Researcher: A phenylalanine, the second of an adjacent pair on a target helix, sits in a largely hydrophobic site on A-type ATP synthase subunit F from Candidatus Bathyarchaeota.

The target sequence is: MGKIAIIAEEDLAGFFRVAGLRNAYGVKNAKEAEELLWKLIDRADISVIAITEGLAKDMMDAVREASQRLTPTVITIPGREGPLPEMAAPIMELVKRTVGMEIKL

The starting minibinder, 68 residues long, is: PTLKEAPEKLVEIVESNGTAEEAISVLEQQTDENSKEALAILKRVHDIGFSEESIKLYVMILIIALKN

Computed backbone of the complex, before any changes:
Amino acid sequence: MGKIAIIAEEDLAGFFRVAGLRNAYGVKNAKEAEELLWKLIDRADISVIAITEGLAKDMMDAVREASQRLTPTVITIPGREGPLPEMAAPIMELVKRTVGMEIKL
Amino acid sequence: PTLKEAPEKLVEIVESNGTAEEAISVLEQQTDENSKEALAILKRVHDIGFSEESIKLYVMILIIALKN
Repeated sequence: MGKIAIIAEEDLAGFFRVAGLRNAYGVKNAKEAEELLWKLIDRADISVIAITEGLAKDMMDAVREASQRLTPTVITIPGREGPLPEMAAPIMELVKRTVGMEIKL
Repeated sequence: PTLKEAPEKLVEIVESNGTAEEAISVLEQQTDENSKEALAILKRVHDIGFSEESIKLYVMILIIALKN
């Protein structure tokens, strides 16, 4: 059984913590987010680490390296500024492969 | 169909340009802890007024999380 961990800017993480998410972590910048990513990746109770795109854009090497592991899954999420333009199509393709709804021979 | 898994139902909602409330309803029908966490995330971003585009992306990301 795995949990979802969120790494986000401090105000957004606060909104998630008020909603009862225990694993919502607020950071000030990508350096703090990267340090936290490596601490969270070793936790056995976390199956997904979500990082806001505003942070992830400045730590893409770390995100890429962390994503080489089978678990946890590292993904990016929209922040308060809204989604970056390139997010939607790659995410939908990954979603379809993950759910197994496409049959390609 | 009786019960599809939540990720499959959520994909259908996204593809049909469904509402945040439809996605929330799907998650409310689940009893597992991961779906409860996904529900909390989606309800919160909806309640604090994230755009419809951001909420749709959150739904898509939660599909990935629930499947894993």

How are its variants judged?

Modeller: Each is compared with the baseline, the best design so far. Every structure is predicted and every effect comes from comparing computed interfaces, so nothing here is measured. Swaps always refer to the binder, which meets the target mainly through its helices 3 and 4.

Researcher: The first round combines R44W, I48L and Y58W. On binder helix 3, Arg44 touches target Phe15, Phe16 and Ala19 and hydrogen-bonds to Phe15's backbone, while Ile48 touches Phe15. On helix 4, Tyr58 lies against target Ile77 and Pro78, bonding to Pro78's backbone. Does the target get a stronger partner?

Modeller: No, a weaker one is predicted. No reliable pose emerges, so the loss cannot be traced to a particular contact.

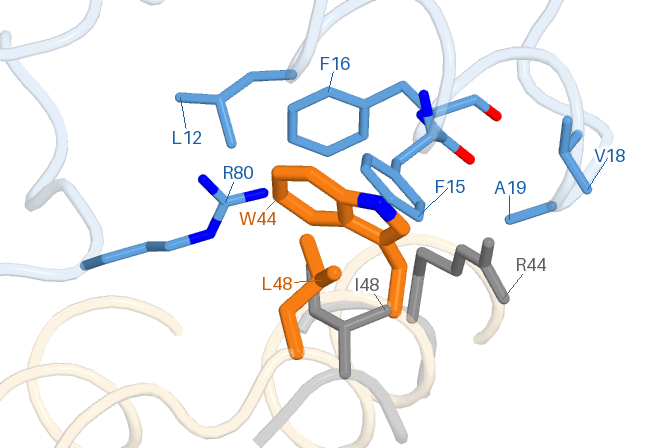
R44W and I48L near target Phe15, Phe16 and Ala19, with old side chains gray, new ones orange and target residues blue. These views use one predicted model apiece and draw its polar contacts as dashes; the text counts only contacts that most of the models share.

Researcher: Binder Glu37, on helix 3, touches target Lys3 and Ile4 and hydrogen-bonds to Ile4's backbone. With E37D, plus Y58D beside target Pro78, would binding remain the same?

Modeller: No, it is predicted to decrease sharply. The placement is uncertain, but both side chains get shorter, and a charge against target Ile77 and Pro78 may be costly.

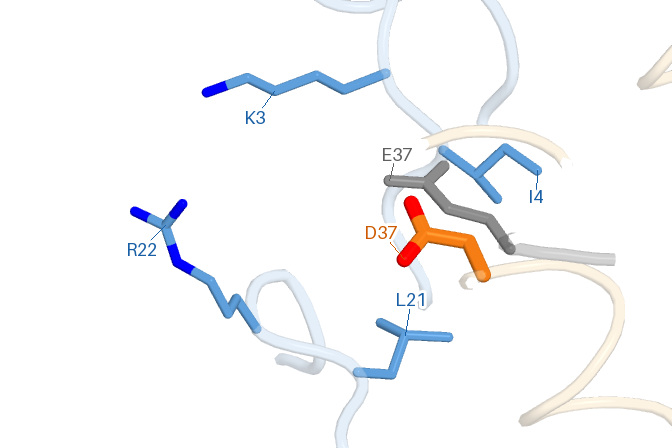
E37D beside target Lys3, Ile4 and Leu21.

Researcher: V11N changes a helix 1 valine resting on target Met101, and E37P replaces the glutamate by target Ile4. Would one anticipate weaker binding?

Modeller: Yes, weaker binding is anticipated, with no dependable geometry to inspect. Proline may disturb helix 3, though its effect is not separated from the asparagine's.

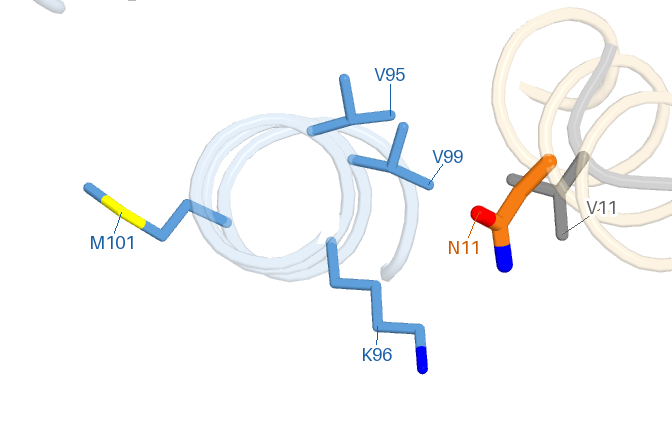
V11N near target Val99 and Met101.

Researcher: Binder Ile64, on helix 4, meets target Leu94 and Val95. Which way does affinity shift with I64L, together with E37Q by target Ile4 and Y58F by target Pro78?

Modeller: Downward; predicted affinity drops steeply, and the binder has no clear placement. The swaps look mild, but phenylalanine lacks the hydroxyl that presumably bonds to the target backbone, which could contribute.

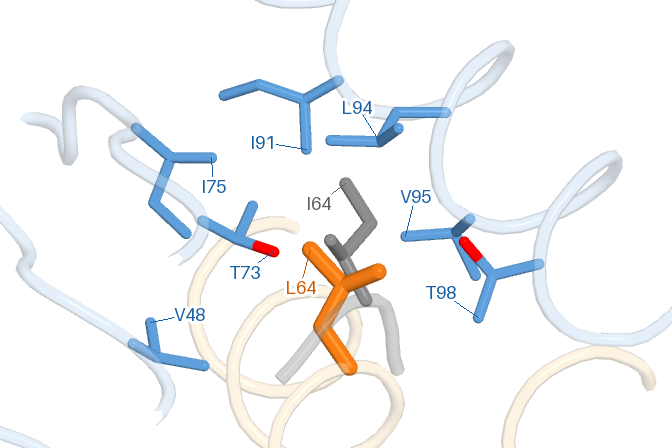
I64L among target Ile91, Leu94 and Val95.

Researcher: Binder Asn34, on helix 3, only grazes target Gly2, Lys3 and Ile4, and Leu62 on helix 4 has no lasting target contact. How do N34S and L62Q change binding?

Modeller: They erode predicted binding severely, leaving no trustworthy pose. The contacts don't explain this; perhaps the leucine supports the binder's own fold.

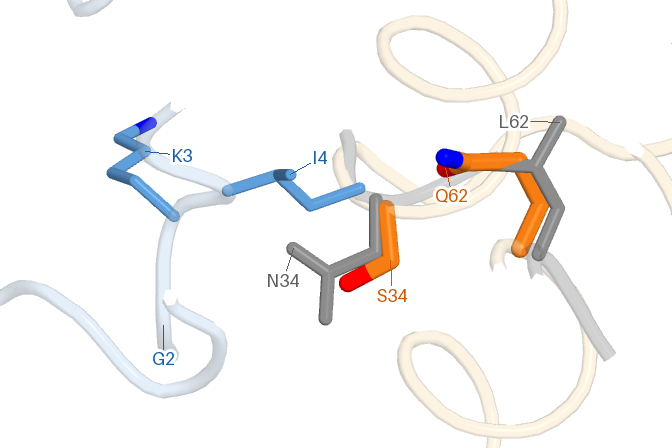
N34S and L62Q, with the variant laid onto the earlier design's pose and target Gly2, Lys3 and Ile4 drawn.

Researcher: Toward the end of helix 4, Ala65 touches target Val48, and Lys67 lies on target Thr98 and Val99. Would A65L with K67Y tighten or loosen the grip?

Modeller: Loosen it, by prediction, so the starting design remains the baseline. The complex is too uncertain to show which larger side chain fits poorly.

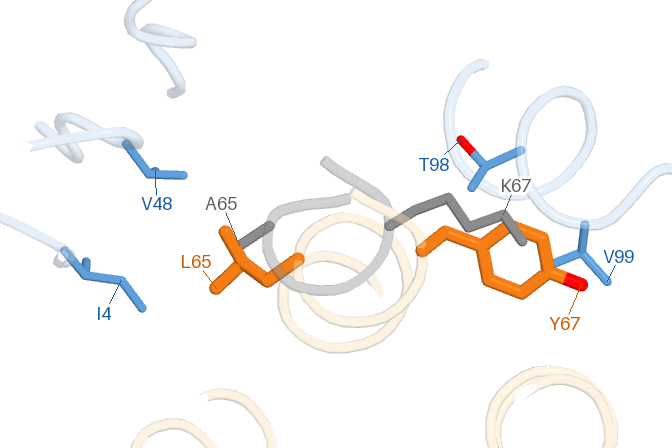
A65L and K67Y with target Ile4, Val48, Thr98 and Val99.

Researcher: Binder Ile61, in the middle of helix 4, contacts target Ile75, Ile77 and Ile91. Does I61M give the target a stronger partner?

Modeller: Yes, a far stronger one is predicted, and it becomes the baseline. Met61 keeps target Ile75 and Ile77, gives up Ile91, and reaches Ile4, Val48 and Ala50 on the target's strands. Its longer, unbranched side chain probably fits deeper against this hydrophobic sheet. Nearby, binder Ile64 gains target Thr73 and binder Ala65 gains target Ile4, although some packing elsewhere is lost.

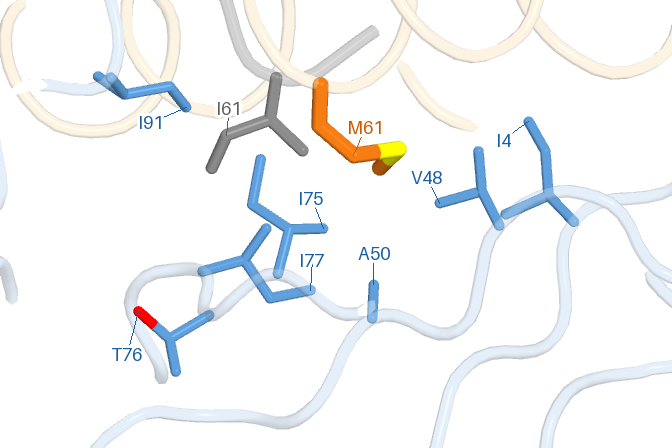
I61M among target Ile4, Val48, Ala50, Ile75 and Ile77.

Researcher: Y58L replaces the tyrosine on target Ile77 and Pro78, and N68L replaces the binder's terminal asparagine, which hydrogen-bonds to target Thr73. Would binding stay the same?

Modeller: No, computed binding falls a long way, and no pose is convincing. Leucine's side chain can make neither hydrogen bond, which may be part of the cost.

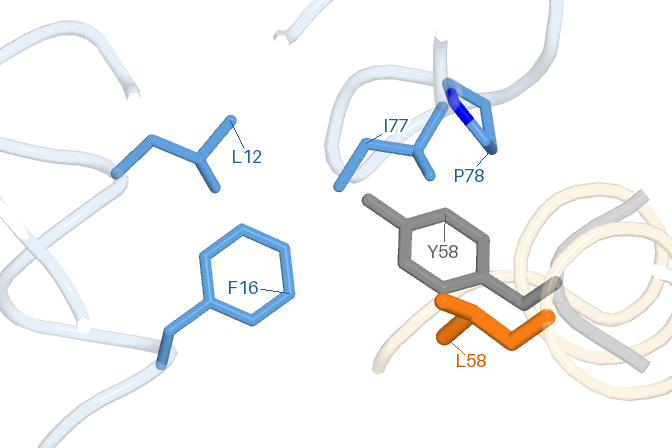
Y58L near target Phe16, Ile77 and Pro78.

Researcher: R44V removes the arginine lying on target Phe15, Phe16 and Ala19, and A65F enlarges the alanine on target Val48. Should this variant bind less well?

Modeller: No, one would anticipate much better binding, and both swaps join Met61 in the baseline. Val44 sits against target Phe15 and Phe16, while Phe65 covers target Lys3, Ile4 and Val48. Binder Asn34 gains a hydrogen bond to target Gly2's backbone, and binder Asn68 loses its bond to target Thr73. Better hydrophobic fit plausibly outweighs the polar contacts given up, but neither swap can be credited alone.

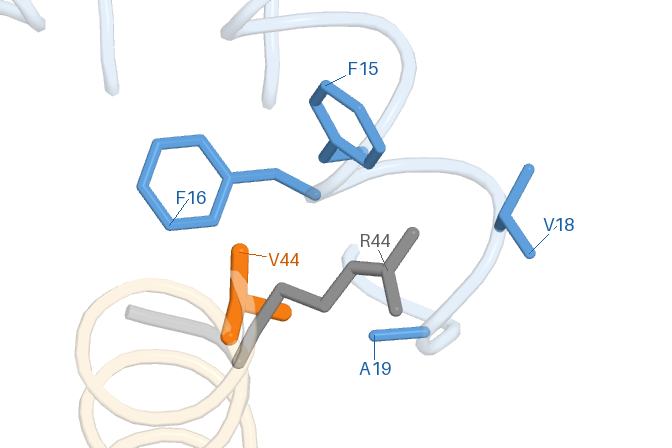
R44V against target Phe15, Phe16 and Ala19.

Researcher: V44S and F65W replace those same residues, and Y58N replaces the tyrosine bonded to target Pro78. Predict the direction of affinity.

Modeller: Downward, by a large predicted margin. Ser44 keeps target Phe16 but loses Phe15, and Asn58 scarcely reaches target Ile77 and Pro78. Trp65 retains the phenylalanine's contacts and adds a hydrogen bond to target Gly2's backbone, apparently too little to offset the thinner packing elsewhere.

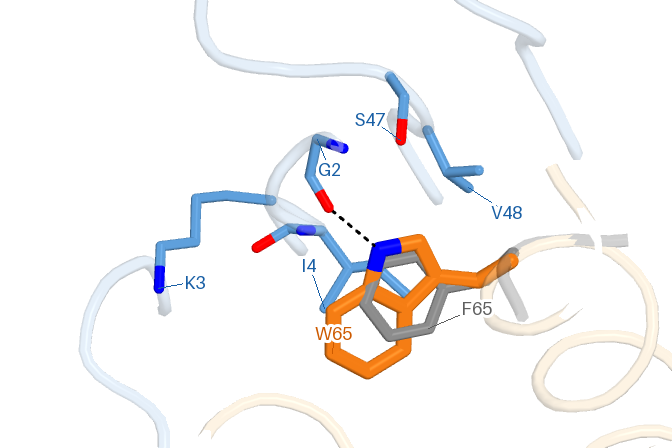
F65W beside target Gly2, Lys3, Ile4 and Val48.

Researcher: On helix 1, Pro7 brushes target Val99 and Val11 now rests on it, while binder Lys67 lies on target Thr98 and Val99. What do P7I, V11A and K67A do to binding?

Modeller: They boost predicted binding, and all are carried forward. Ile7, Ala11 and Ala67 only skim target Val99, Ile103 and Thr98, respectively. Binder Val14 leaves target Met92, and binder Glu15 loses its salt bridge to target Lys96. These contacts don't account for the gain; the new residues may simply suit the binder's helices better.

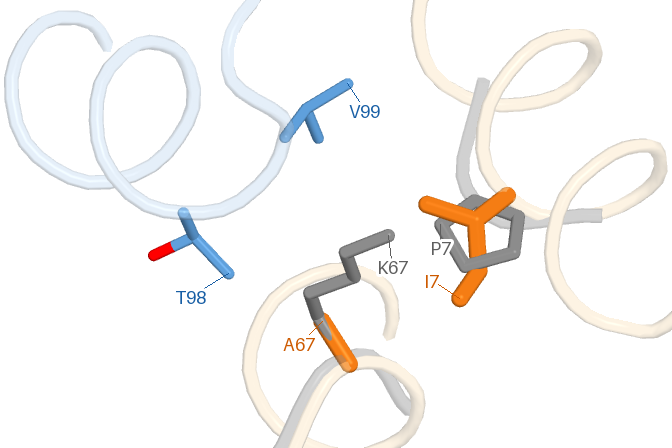
K67A and P7I near target Thr98 and Val99.

Researcher: Binder Leu57, on helix 4, leans on target Pro78 and Pro83. Would L57K tighten or loosen the grip?

Modeller: Neither, the prediction suggests, so leucine stays. Lys57 keeps target Pro78, loses Pro83 and forms a salt bridge with the target's Glu53. The new charge pair may roughly repay the lost packing.

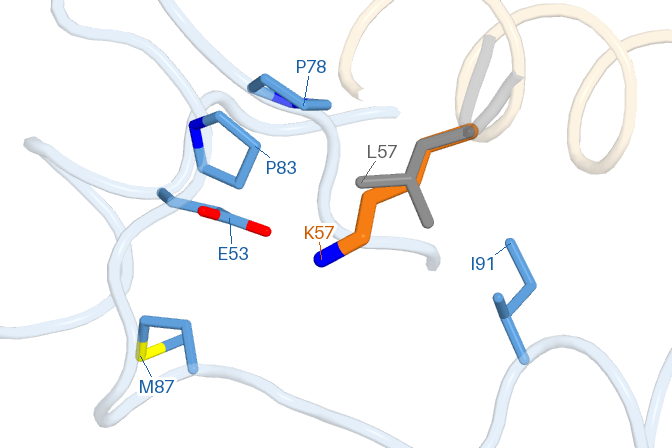
L57K with target Glu53, Pro78 and Pro83.

Researcher: Binder Glu37 now rests against target Ile4 and Leu21. Does E37L make a stronger partner?

Modeller: No, an equivalent one is predicted, and the baseline holds. Leu37 touches target Leu21 but not Ile4, and binder Asn34 loses its bond to target Gly2. A more hydrophobic residue here seems to bring no net benefit.

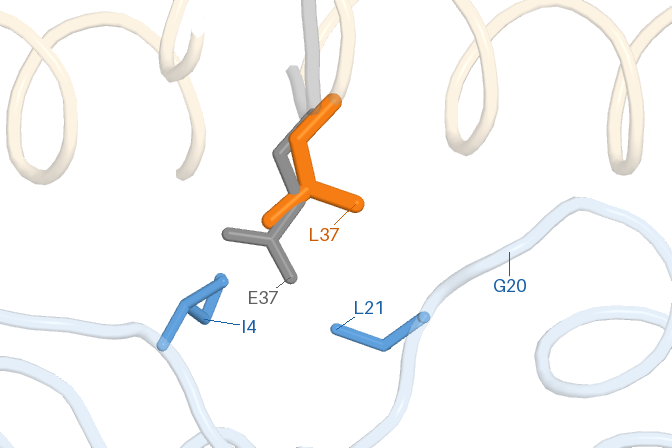
E37L beside target Ile4, Gly20 and Leu21.

Researcher: On helix 4, Met60 touches target Ile91, Met92 and Val95, and Ile64 touches target Ile75, Ile91, Leu94 and Val95. If M60Y and I64W were the only differences, would binding be unchanged?

Modeller: No, it is expected to decrease. Tyr60 adds target Lys96, while Trp64 hydrogen-bonds to target Thr73 and reaches Thr98 but leaves Ile75 and Val95. Large rings may fit less well along this target helix, despite the added contacts.

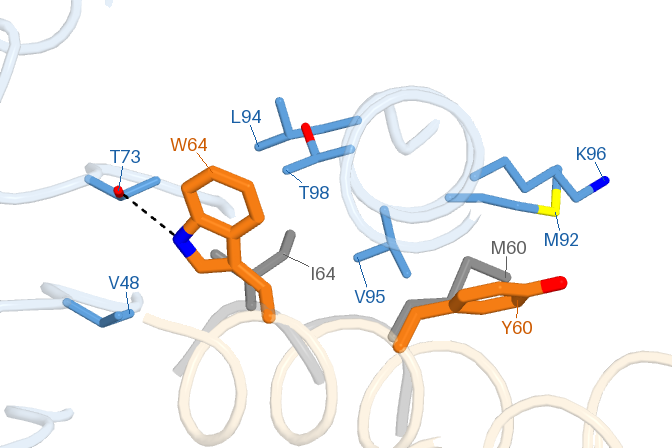
I64W and M60Y near target Thr73, Met92, Leu94 and Val95.

Researcher: V44L changes the valine on target Phe15 and Phe16, and M61Q changes the methionine on target Ile4, Ala50, Ile75 and Ile77. Would one expect weaker binding?

Modeller: Yes, far weaker binding is expected. Leu44 keeps both phenylalanines and adds target Ala19. Gln61 loses target Ile4 and Ala50, touching Ile91 and bonding to Thr76's backbone instead. Burying a polar amide against the hydrophobic sheet is a plausible cause, though this round doesn't isolate it.

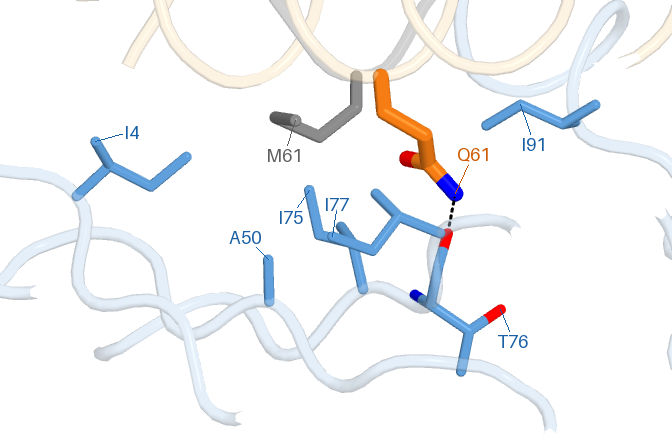
M61Q among target Ile4, Ala50, Ile75, Thr76 and Ile77.

Researcher: The binder's own Glu53, on helix 4, touches target Pro83. Where does affinity go with E53A, plus Y58W at target Ile77 and Pro78 and F65I at target Lys3, Ile4 and Val48?

Modeller: Sharply downward, as modelled. Ala53 hardly meets target Pro83, and Ile65 loses target Lys3. Trp58 keeps the backbone hydrogen bond and even adds target Ile6 and Phe16, so the cost could lie in the smaller residues or in accommodating the larger ring.

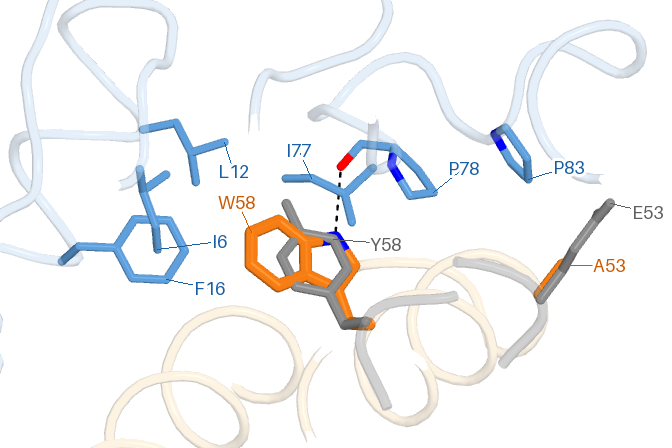
Y58W and E53A with target Ile6, Phe16, Pro78 and Pro83.

Researcher: Binder Glu15, on helix 1, now just brushes target Ile103 and Lys104, and binder Ile64 sits between target Ile75 and the helix carrying Ile91. How do E15N and I64V affect binding?

Modeller: They leave predicted binding about as it is, and neither is kept. Asn15 bonds to the backbone of target Glu102 and Lys104 and touches Ile103. Val64 loses target Ile91 but holds Ile75, Leu94 and Val95. The effects may be small, or may cancel.

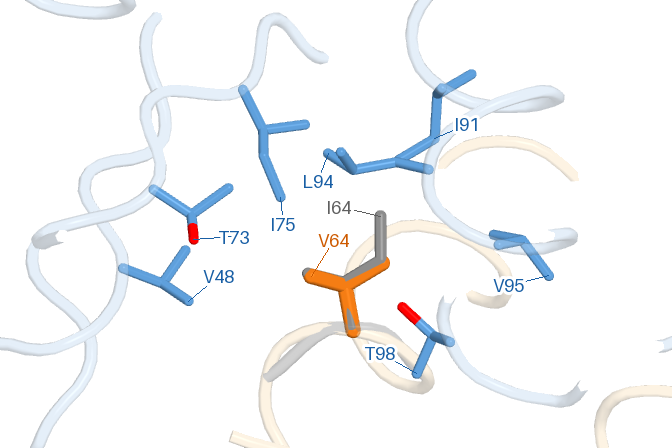
I64V among target Ile75, Ile91, Leu94 and Val95.

Researcher: F65Y adds a hydroxyl to the ring covering target Lys3, Ile4 and Val48. Is the grip tighter or looser?

Modeller: Neither, by prediction, so phenylalanine remains. Tyr65 covers the same target residues, suggesting that the ring does the work and the hydroxyl is merely tolerated.

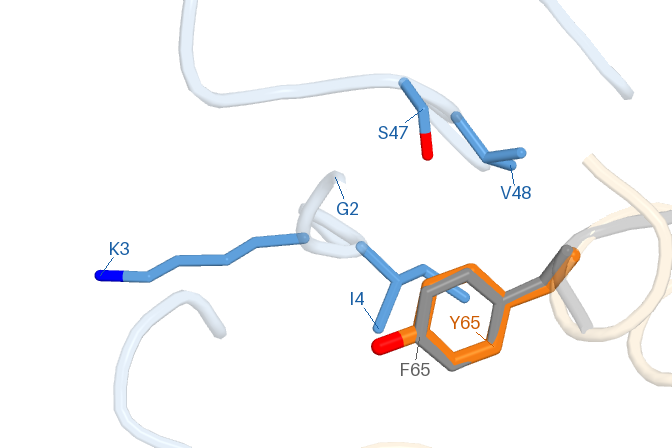
F65Y against target Lys3, Ile4 and Val48.

Researcher: Binder Ile48, on helix 3, touches target Phe15. Does I48S give the target a stronger partner?

Modeller: No, a comparable one is predicted, and the swap is not kept. Ser48 leaves target Phe15 and only grazes Arg80, so the isoleucine's contact probably contributes little.

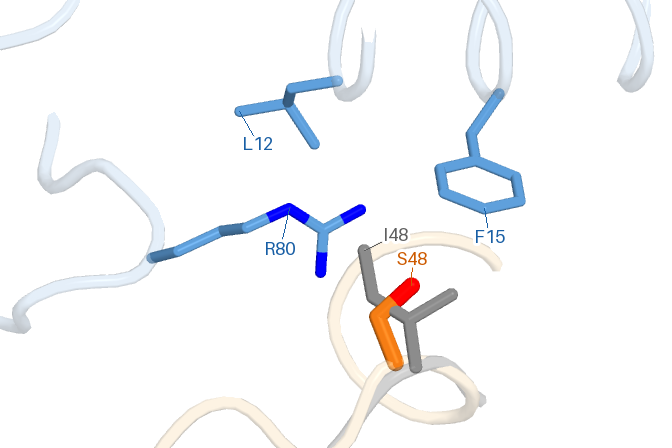
I48S near target Leu12, Phe15 and Arg80.

Researcher: Which design ranks best overall?

Modeller: The one carrying P7I, V11A, R44V, I61M, A65F and K67A. It is predicted to bind far better than the start, with a confidently modelled interface.

Its sequence is: PTLKEAIEKLAEIVESNGTAEEAISVLEQQTDENSKEALAILKVVHDIGFSEESIKLYVMMLIIFLAN

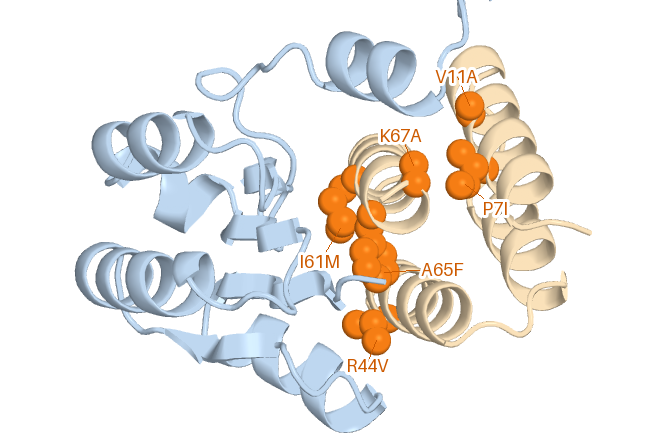
The whole final complex, with the target pale blue, the binder pale orange and side chains that differ from the start as orange spheres.

Researcher: What does this target want from a binder?

Modeller: The predictions favor well-fitted hydrophobic side chains against its strands and flanking helices. The clearest case is methionine at binder position 61, reaching target Ile4, Ala50, Ile75 and Ile77. They also favor phenylalanine or tyrosine at 65, over target Lys3, Ile4 and Val48, together with valine at 44 against target Phe15 and Phe16.

Binder Tyr58 looks worth keeping for its packing and its bond to target Pro78. Every variant replacing it ranks lower, though each also carries other swaps. Binder Met60 and Ile64 supply nonaromatic packing around target Val95, while binder Ile41 and Phe50 contact the target but are never varied. Binder positions 37, 48 and 57 each tolerate a change of character, and helix-friendly residues at 7, 11 and 67 are favored as a group.

On the evidence of combined swaps, the predictions disfavor polar replacements at binder positions 58, 61 and 62, proline within helix 3, and bulky rings at 60 and 64 together. An added hydrogen bond or salt bridge is no assurance of better predicted binding when hydrophobic packing is lost along with it.